# Editing a nanobody against a DUF4259 protein

The target was a DUF4259 domain-containing protein from Actinomycetes.

Target sequence: MGAWGSGPFENDGAGDLIASIGHGDFTFESAEWAFEDDYLEVDGGQIAVALLELVLIVRADRKRDPAVEELALDAFADALTSERLTWLIEMVERTIASTDSELFELWDEQGPEELAAWRIPVVDGLEDLRVLSV

Starting nanobody, numbered sequentially along the chain: QVQLVESGGGLVQAGGSLRLSCAASGRTDGVKAIGWFRQAPGKERDIVAAIKLSRGSTYYADSVKGRFTISRDNAKNTVYLQMNSLKPEDTAVYYCNALNSPLFEVGGIDSWGQGTQVTVSS

Folding the sequences together gives this model.
């Protein structure tokens, strides 16, 4: 699954997102294509979790992860709308669901402790995102 | 390492059609999609269409929706771009490239081929 830990930026999908933002090339339209299939592939799920963390960094006083300490987030923050936050809630819900999420399936294969270590922080972050989207 | 070769360009009158080919060889490990890009003189290279190698879902830029179709022939290891109802503004060099991410990120630094010229006369 191209991951070296369970953190939001410890994977290849997050690395691709960071690079896209850093190049000034990121658009929400490109992220939407990752989620158009009913079955969510692993890198789409990784992108969703990384996006969640970035939103919390720019909107909710979340401490910057060292992986994104040097990343310019002004344009990303300016692109956030209530529609995009609602969309992201839905994509994170798909990612952590036990069906139709390759990322969930791969963590589930590691066992219940590894699944929980990944999933619980994502659930907590999703709750924070829902408060922001009111 | 994947090698991609574009072909099928040419000169065509407005309203005409062309089919571009992107022939793949070598290793495709880590390649998530194949994308077609185009670059008109004095402009940046832009995504035109892409197809995921896993499930075949497609992306089209708004300027080509309904006119262009991207497809894949697994037996020939080739991705095609069928271009119908061509307009003078479609004139560009067309490139295909491997995408490592659904965010249209190109794998490998400076991995662009020669491209194939499409010229649409009015």
């Amino acid at each position: 699954m191209g991951a070296w830990g369970s953190g939001p930026f410890e994977n290849d999908g997050a690395g691709d997102l960071i690079a896209s933002i850093g190049h000034g090339d990121f658009t929400f339209e490109s992220a939407e294509w990752a989620f158009e299939d009913d079955y969510l592939e692993v890198d789409g799920g990784q992108i969703a979790v990384a996006l969640l963390e970035l939103v919390l960094i720019v909107r909710a006083d979340r401490k910057r992860d060292p992986a994104v300490e040097e990343l310019a987030l002004d344009a990303f923050a300016d692109a956030l709308t209530s529609e995009r936050l609602t969309w992201l809630i839905e994509m994170v819900e798909r990612t952590i669901a036990s069906t139709d999420s390759e990322l969930f399936e791969l963590w589930d294969e590691q066992g219940p402790e590894e699944l929980a270590a990944w999933r619980i922080p994502v659930v907590d972050g999703l709750e924070d995102l829902r408060v922001l989207s009111v | 390492q994947v090698q991609l070769v574009e072909s099928g360009g040419g000169l065509v009158q407005a309203g005409g059609s062309l089919r571009l080919s992107c022939a793949a060889s070598g290793r495709t490990d880590g390649v998530k999609a194949i994308g077609w890009f185009r670059q008109a003189p004095g402009k940046e290279r832009d995504i035109v269409a892409a197809i995921k190698l896993s499930r075949g879902s497609t992306y089209y830029a708004d300027s080509v929706k309904g006119r262009f179709t991207i497809s894949r022939d697994n037996a020939k290891n080739t991705v095609y771009l069928q271009m119908n109802s061509l307009k003078p503004e479609d004139t560009a060099v067309y490139y295909c490239n491997a995408l490592n991410s659904p965010l249209f990120e190109v794998g490998g630094i400076d991995s662009w081929g020669q491209g194939t010229q499409v010229t649409v006369s009015s």

None of these binders was made or tested, so every structure and binding effect here is a prediction.

## CDR3 near the target's Leu17

Here's what L103I did to the nanobody: it left predicted affinity about the same. Leu103 had rested against the target's Leu17, Ser30, Ala31 and Ile47, while isoleucine, which branches closer to the backbone, reached only Leu17 and Ile47. Those hydrophobic contacts may have been enough. The starting design remained the template, the best design so far and the base for the next variant.

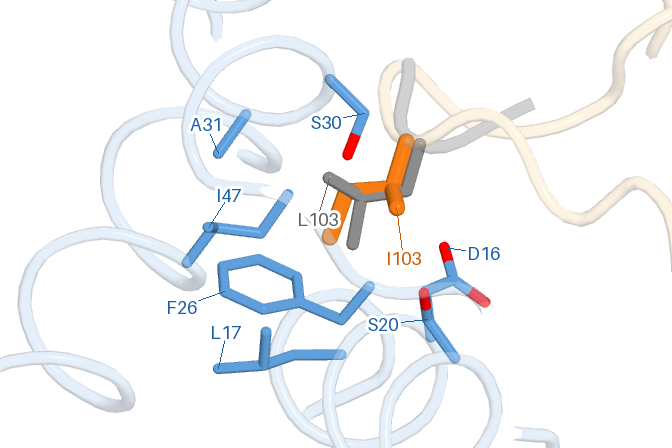
L103I near Leu17, Ser30, Ala31 and Ile47 of the target, with the old side chain gray, the new one orange and target residues blue. Only one of the repeated predictions is pictured each time, with dashes for its possible hydrogen bonds; the discussion ignores those that don't recur across predictions.

## CDR2 along the target's Trp33 and Asp37

When S57T and Y59D were introduced together, predicted binding improved greatly. Thr57 kept serine's hydrogen bond to the target's Asp37, and its backbone bonded to the target's Trp33 in place of binder Thr58. Asp59 lay against that tryptophan, as tyrosine had. The salt bridge to Asp37 passed from binder Lys52 to Arg55, while binder Leu99 met Trp33 and Phe104 gained a backbone hydrogen bond with the target's Ser30. Neither edit could be credited alone, and both entered the template.

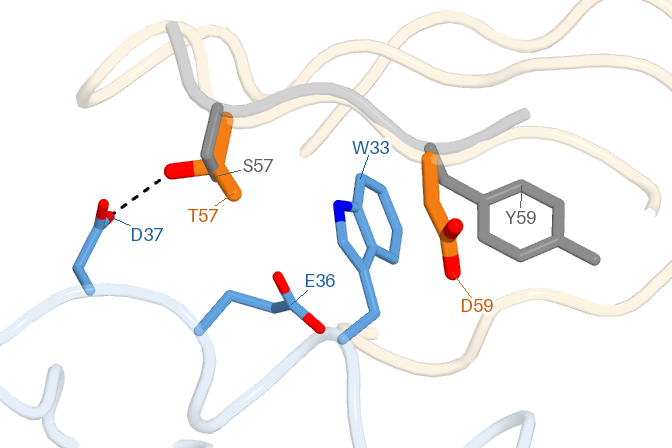
S57T and Y59D beside the target's Trp33, Glu36 and Asp37.

The R55F variant looked like a big step backward in the predictions. Arg55 had lain along the target's Asp37 and Tyr39, pairing its charge with the aspartate. Phenylalanine cannot form that salt bridge, but the variant could not be placed reliably on the target, so the cause was uncertain.

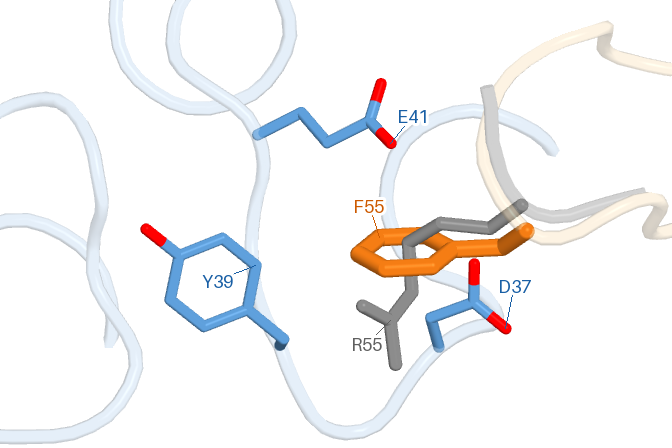
R55F, overlaid on the template's pose, near the target's Asp37, Tyr39 and Glu41.

After R55F and E105D together, the modelled interface was plausibly less stable than the template's. Phe55 still touched the target's Asp37 and Tyr39, and binder Lys52 took over the salt bridge. In CDR3, Asp105 kept glutamate's hydrogen bond to the target's Ser20 but also pressed against its Asp25. Either edit could have contributed.

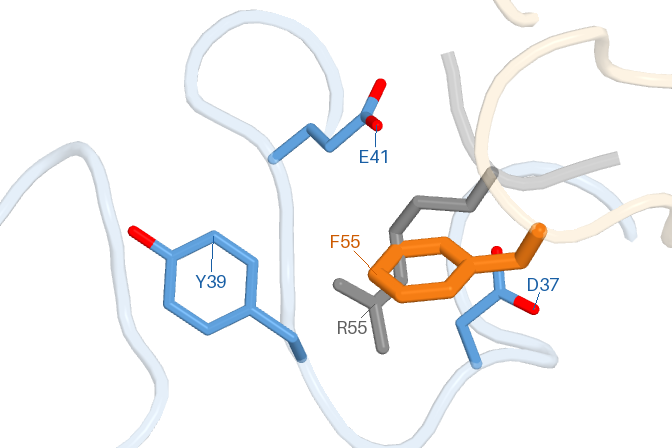
R55F beside the target's Asp37, Tyr39 and Glu41.

## Both loops and the target's acidic residues

E105D alone made predicted binding much weaker. The shorter side chain again held the target's Ser20 while touching its Asp25, which suggests repulsion between the carboxylates. Binder Thr57 also lost its backbone bond to the target's Trp33. The contacts did not explain why R55F and E105D each fared worse alone than together.

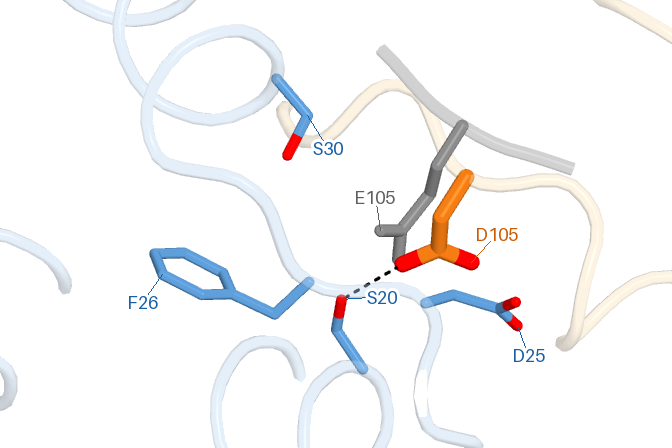
E105D among the target's Ser20, Asp25, Phe26 and Ser30.

Introduced into the template, S54H and P102L produced a loss in predicted binding. Ser54 had hydrogen-bonded to the target's Glu41, whereas histidine bonded to the target's Glu102. Binder Leu102 kept proline's contacts with the target's Ala34 and Asp43 but no longer reached its Ile47. The target's Asp37 also lost its salt bridge and sat close to the like-charged binder Asp59. The cost could not be assigned to one edit.

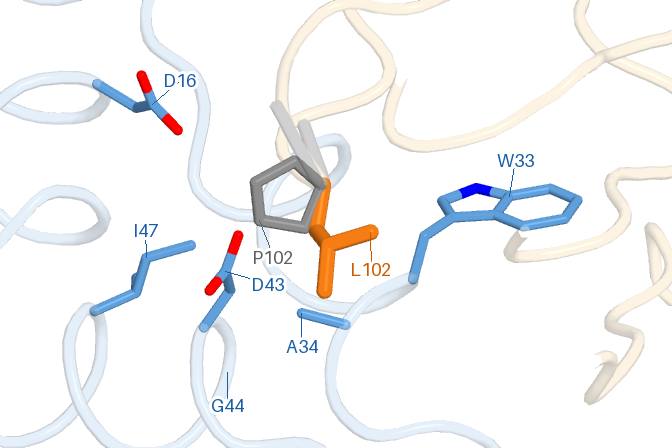
P102L near the target's Ala34, Asp43 and Ile47.

Here's what D59K and E105D did together: they left computed affinity essentially unchanged. Asp105 met the target's Asp25 as before. Lys59 stayed against the target's Trp33 and added a salt bridge to its Glu36 and a hydrogen bond to its Glu29 backbone. Since E105D alone had been so costly, the lysine probably compensated. The template stayed as it was.

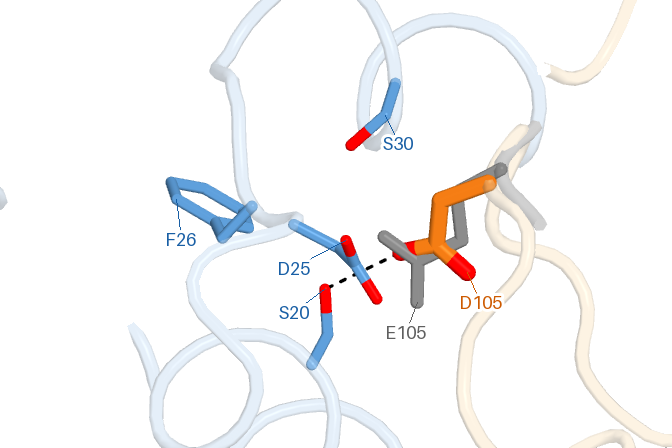
E105D beside the target's Ser20 and Asp25.

When A50V and E105S were introduced, modelled binding weakened sharply. Ser105 hydrogen-bonded to the target's Asp25 instead of its Ser20. Val50 touched the target's Trp33, as alanine had, but binder Leu99 lost contact with that residue and Thr57 lost its backbone bond to it. Valine may have crowded the tryptophan, though it was never tried alone.

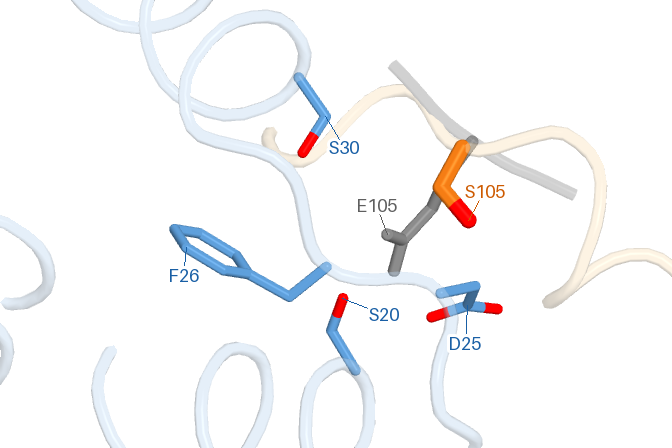
E105S near the target's Ser20, Asp25 and Ser30.

Honestly, the variant with S101V and G108N looked like a major setback for predicted binding. Ser101 had sat against the target's Asp16, and Gly108 had only grazed its His23. Valine removes a hydroxyl beside an acid, and asparagine restricts the backbone more than glycine does. With no dependable model of the complex, both explanations remained guesses.

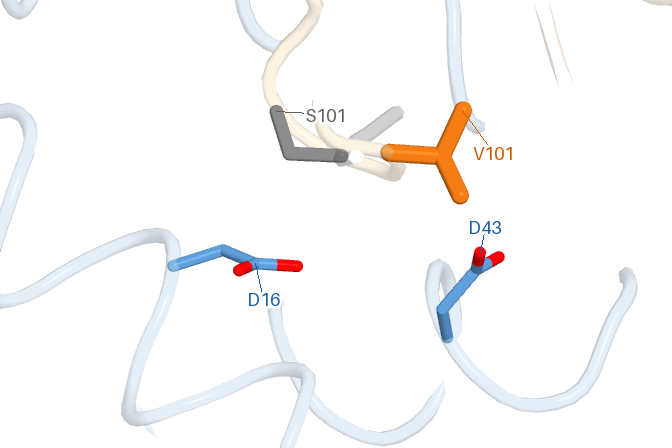
S101V, overlaid on the template's pose, near the target's Asp16 and Asp43.

## Around the target's Trp33

After D59K alone, the modelled interface was plausibly more stable. Lysine kept aspartate's contact with the target's Trp33 and added salt bridges to its Glu32 and Glu36. It seemed to suit the site by offering a hydrocarbon stem to the ring and a positive tip to the surrounding acids. This variant became the template.

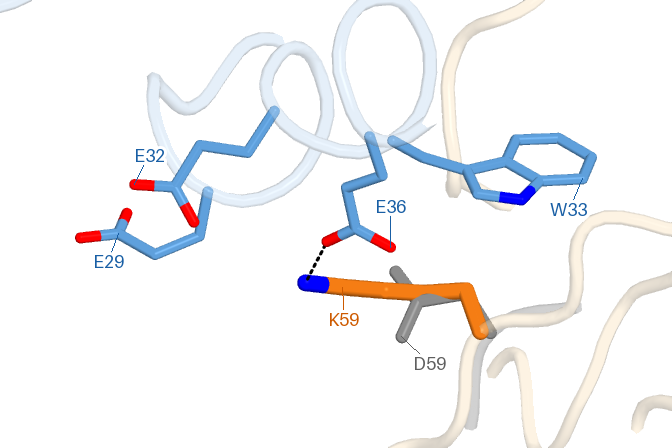
D59K among the target's Glu29, Glu32, Trp33 and Glu36.

K59Y with P102F made predicted binding far weaker. Tyr59 still touched the target's Trp33 but gave up the salt bridges. Phe102 kept proline's contact with the target's Ala34 and traded its Asp43 and Ile47 for Trp33 and Glu41. The backbone bonds from binder Thr57 and Phe104 also disappeared. This pair alone could not show which edit was responsible.

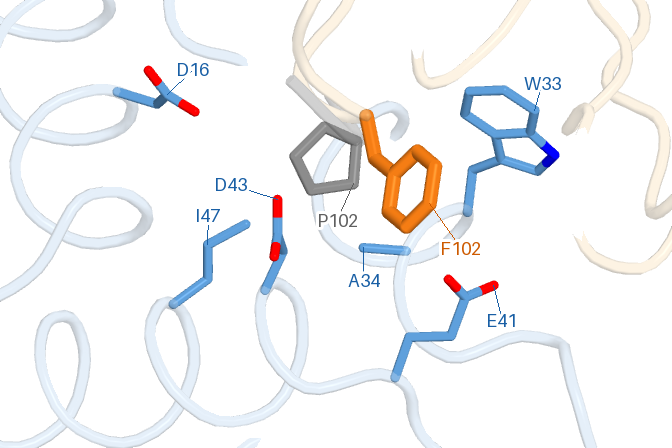
P102F near the target's Trp33, Ala34, Glu41, Asp43 and Ile47.

Introduced into the template, A50Y and K52R produced a large loss in computed binding. Tyr50 put a bulky ring where alanine had met the target's Trp33. Lys52 had leaned on that tryptophan and bonded to its backbone, but arginine left it for salt bridges with the target's Glu41 and Asp43. Binder Lys59 also lost its bridge to the target's Glu32. The new charge pairs apparently could not make up for the disruption around Trp33.

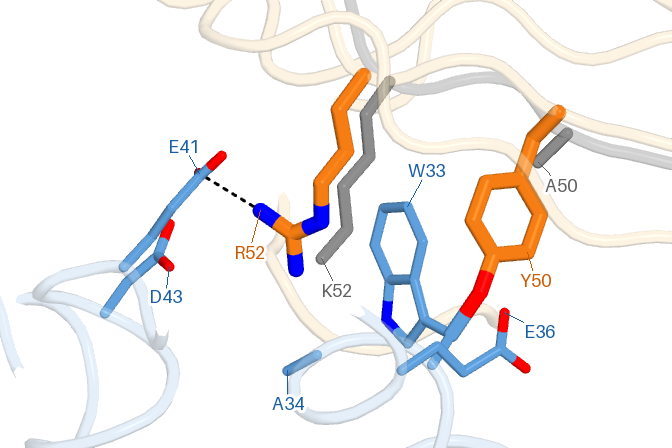
K52R and A50Y near the target's Trp33, Glu41 and Asp43.

## CDR3 across the target's Asp25 and Ala34

Here's what P102F and E105L did together: they raised predicted affinity. Phe102 again settled against the target's Trp33, Ala34 and Glu41. Glu105 had hydrogen-bonded to the target's Ser20 while sitting near the negative charge of its Asp25. Leucine gave up that bond and nestled against the target's Ser20, Asp25 and Ser30. Aromatic packing and relief from repulsion may both have helped, but neither edit was isolated. Both were carried into the template.

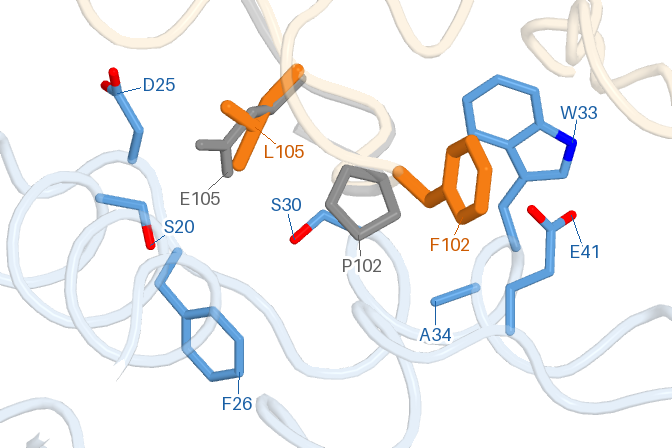
P102F and E105L with the target's Ser20, Asp25, Ser30, Trp33, Ala34 and Glu41.

## CDR2 and the far side of CDR3

When K59Y was introduced by itself, predicted binding fell steeply. Tyrosine preserved the contact with the target's Trp33 but not the salt bridge to its Glu36. CDR3 changed too: Leu99 left Trp33, and Phe104 lost its backbone bond to the target's Ser30. Touching the tryptophan was apparently not enough here, and K59Y may also explain the earlier loss alongside P102F.

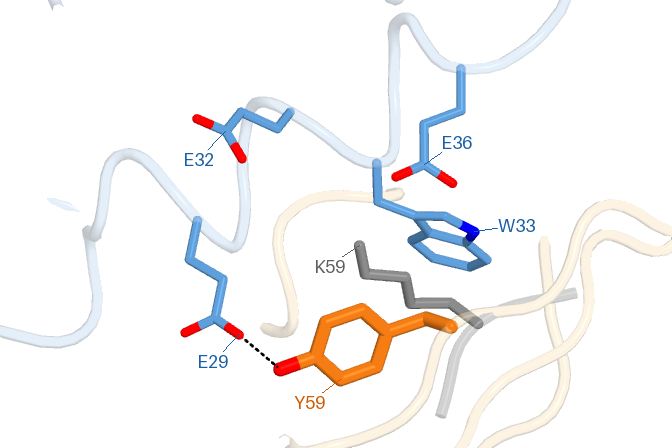
K59Y beside the target's Glu32, Trp33 and Glu36.

The G108L variant looked like a long step backward for expected affinity. Glycine had only brushed the target's His23, and leucine found no consistent partner. Yet binder Phe102 lost its contact with the target's Trp33, Thr57 lost its backbone bond there, and Leu105 parted from the target's Asp25. Glycine may have allowed a loop shape that leucine could not adopt.

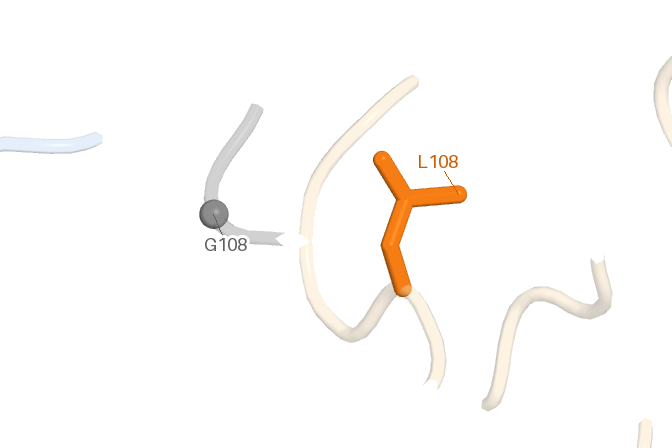
G108L, with the template overlaid on the variant's pose and no target residue near enough to draw.

After R55H and F104Y, the modelled interface was plausibly far less stable. His55 touched the target's Glu41 instead of its Asp37 and Tyr39. Tyr104 stayed against the target's Trp33 but lost both the packing and the backbone bond that phenylalanine had made with its Ser30. Both loops gave up contacts, so either edit might have done the damage.

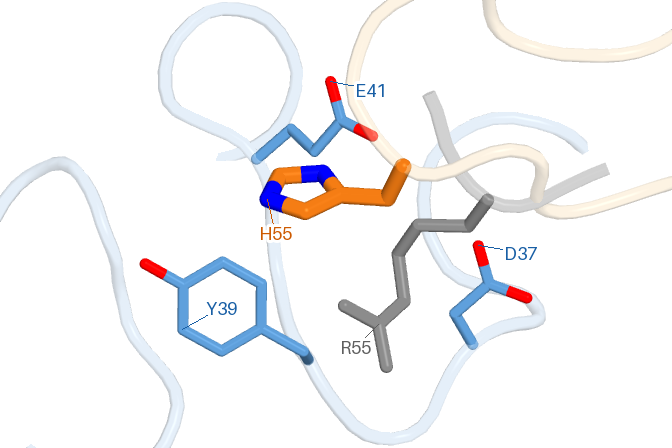
R55H near the target's Asp37, Tyr39 and Glu41.

## The whole interface

The best design carried S57T, Y59K (by way of aspartate), P102F and E105L, and was predicted to bind far better than the starting nanobody.

Final sequence: QVQLVESGGGLVQAGGSLRLSCAASGRTDGVKAIGWFRQAPGKERDIVAAIKLSRGTTKYADSVKGRFTISRDNAKNTVYLQMNSLKPEDTAVYYCNALNSFLFLVGGIDSWGQGTQVTVSS

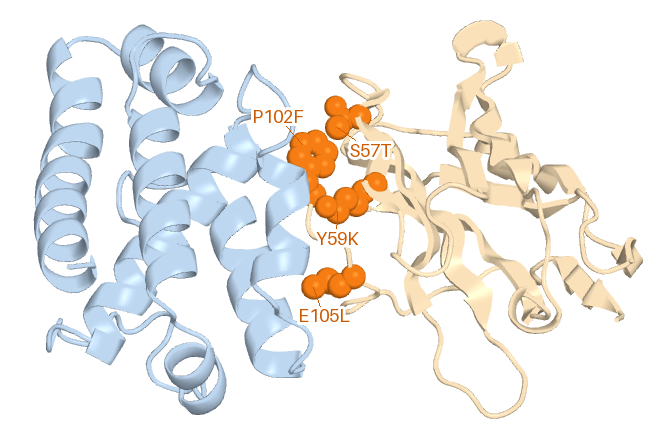
The final complex, with the target pale blue, the binder pale orange and side chains that differ from the start as orange spheres.

The predictions favored a binder that surrounded the target's Trp33, using Ala33, Ala50, Lys52, Lys59, Leu99, Phe102 and Phe104. They also favored backbone hydrogen bonds from Thr57 to that tryptophan and from Phe104 to the target's Ser30. The Thr57 bond disappeared in many of the poorer variants.

Around that core, the target's acids were best met by positive or polar CDR2 side chains: Lys59 at Glu36, Lys52 and Arg55 at Asp37, and Ser54 at Glu41. Single edits gave the clearest support to Lys59 and Arg55. In CDR3, the favored combination was an aromatic residue at 102, leucine or isoleucine at 103, an uncharged leucine at 105 and glycine at 108.

The predictions argued against phenylalanine at binder position 55, tyrosine at 59, aspartate at 105 and leucine at 108. Larger residues at 50 also looked risky, though they were only tried alongside other edits.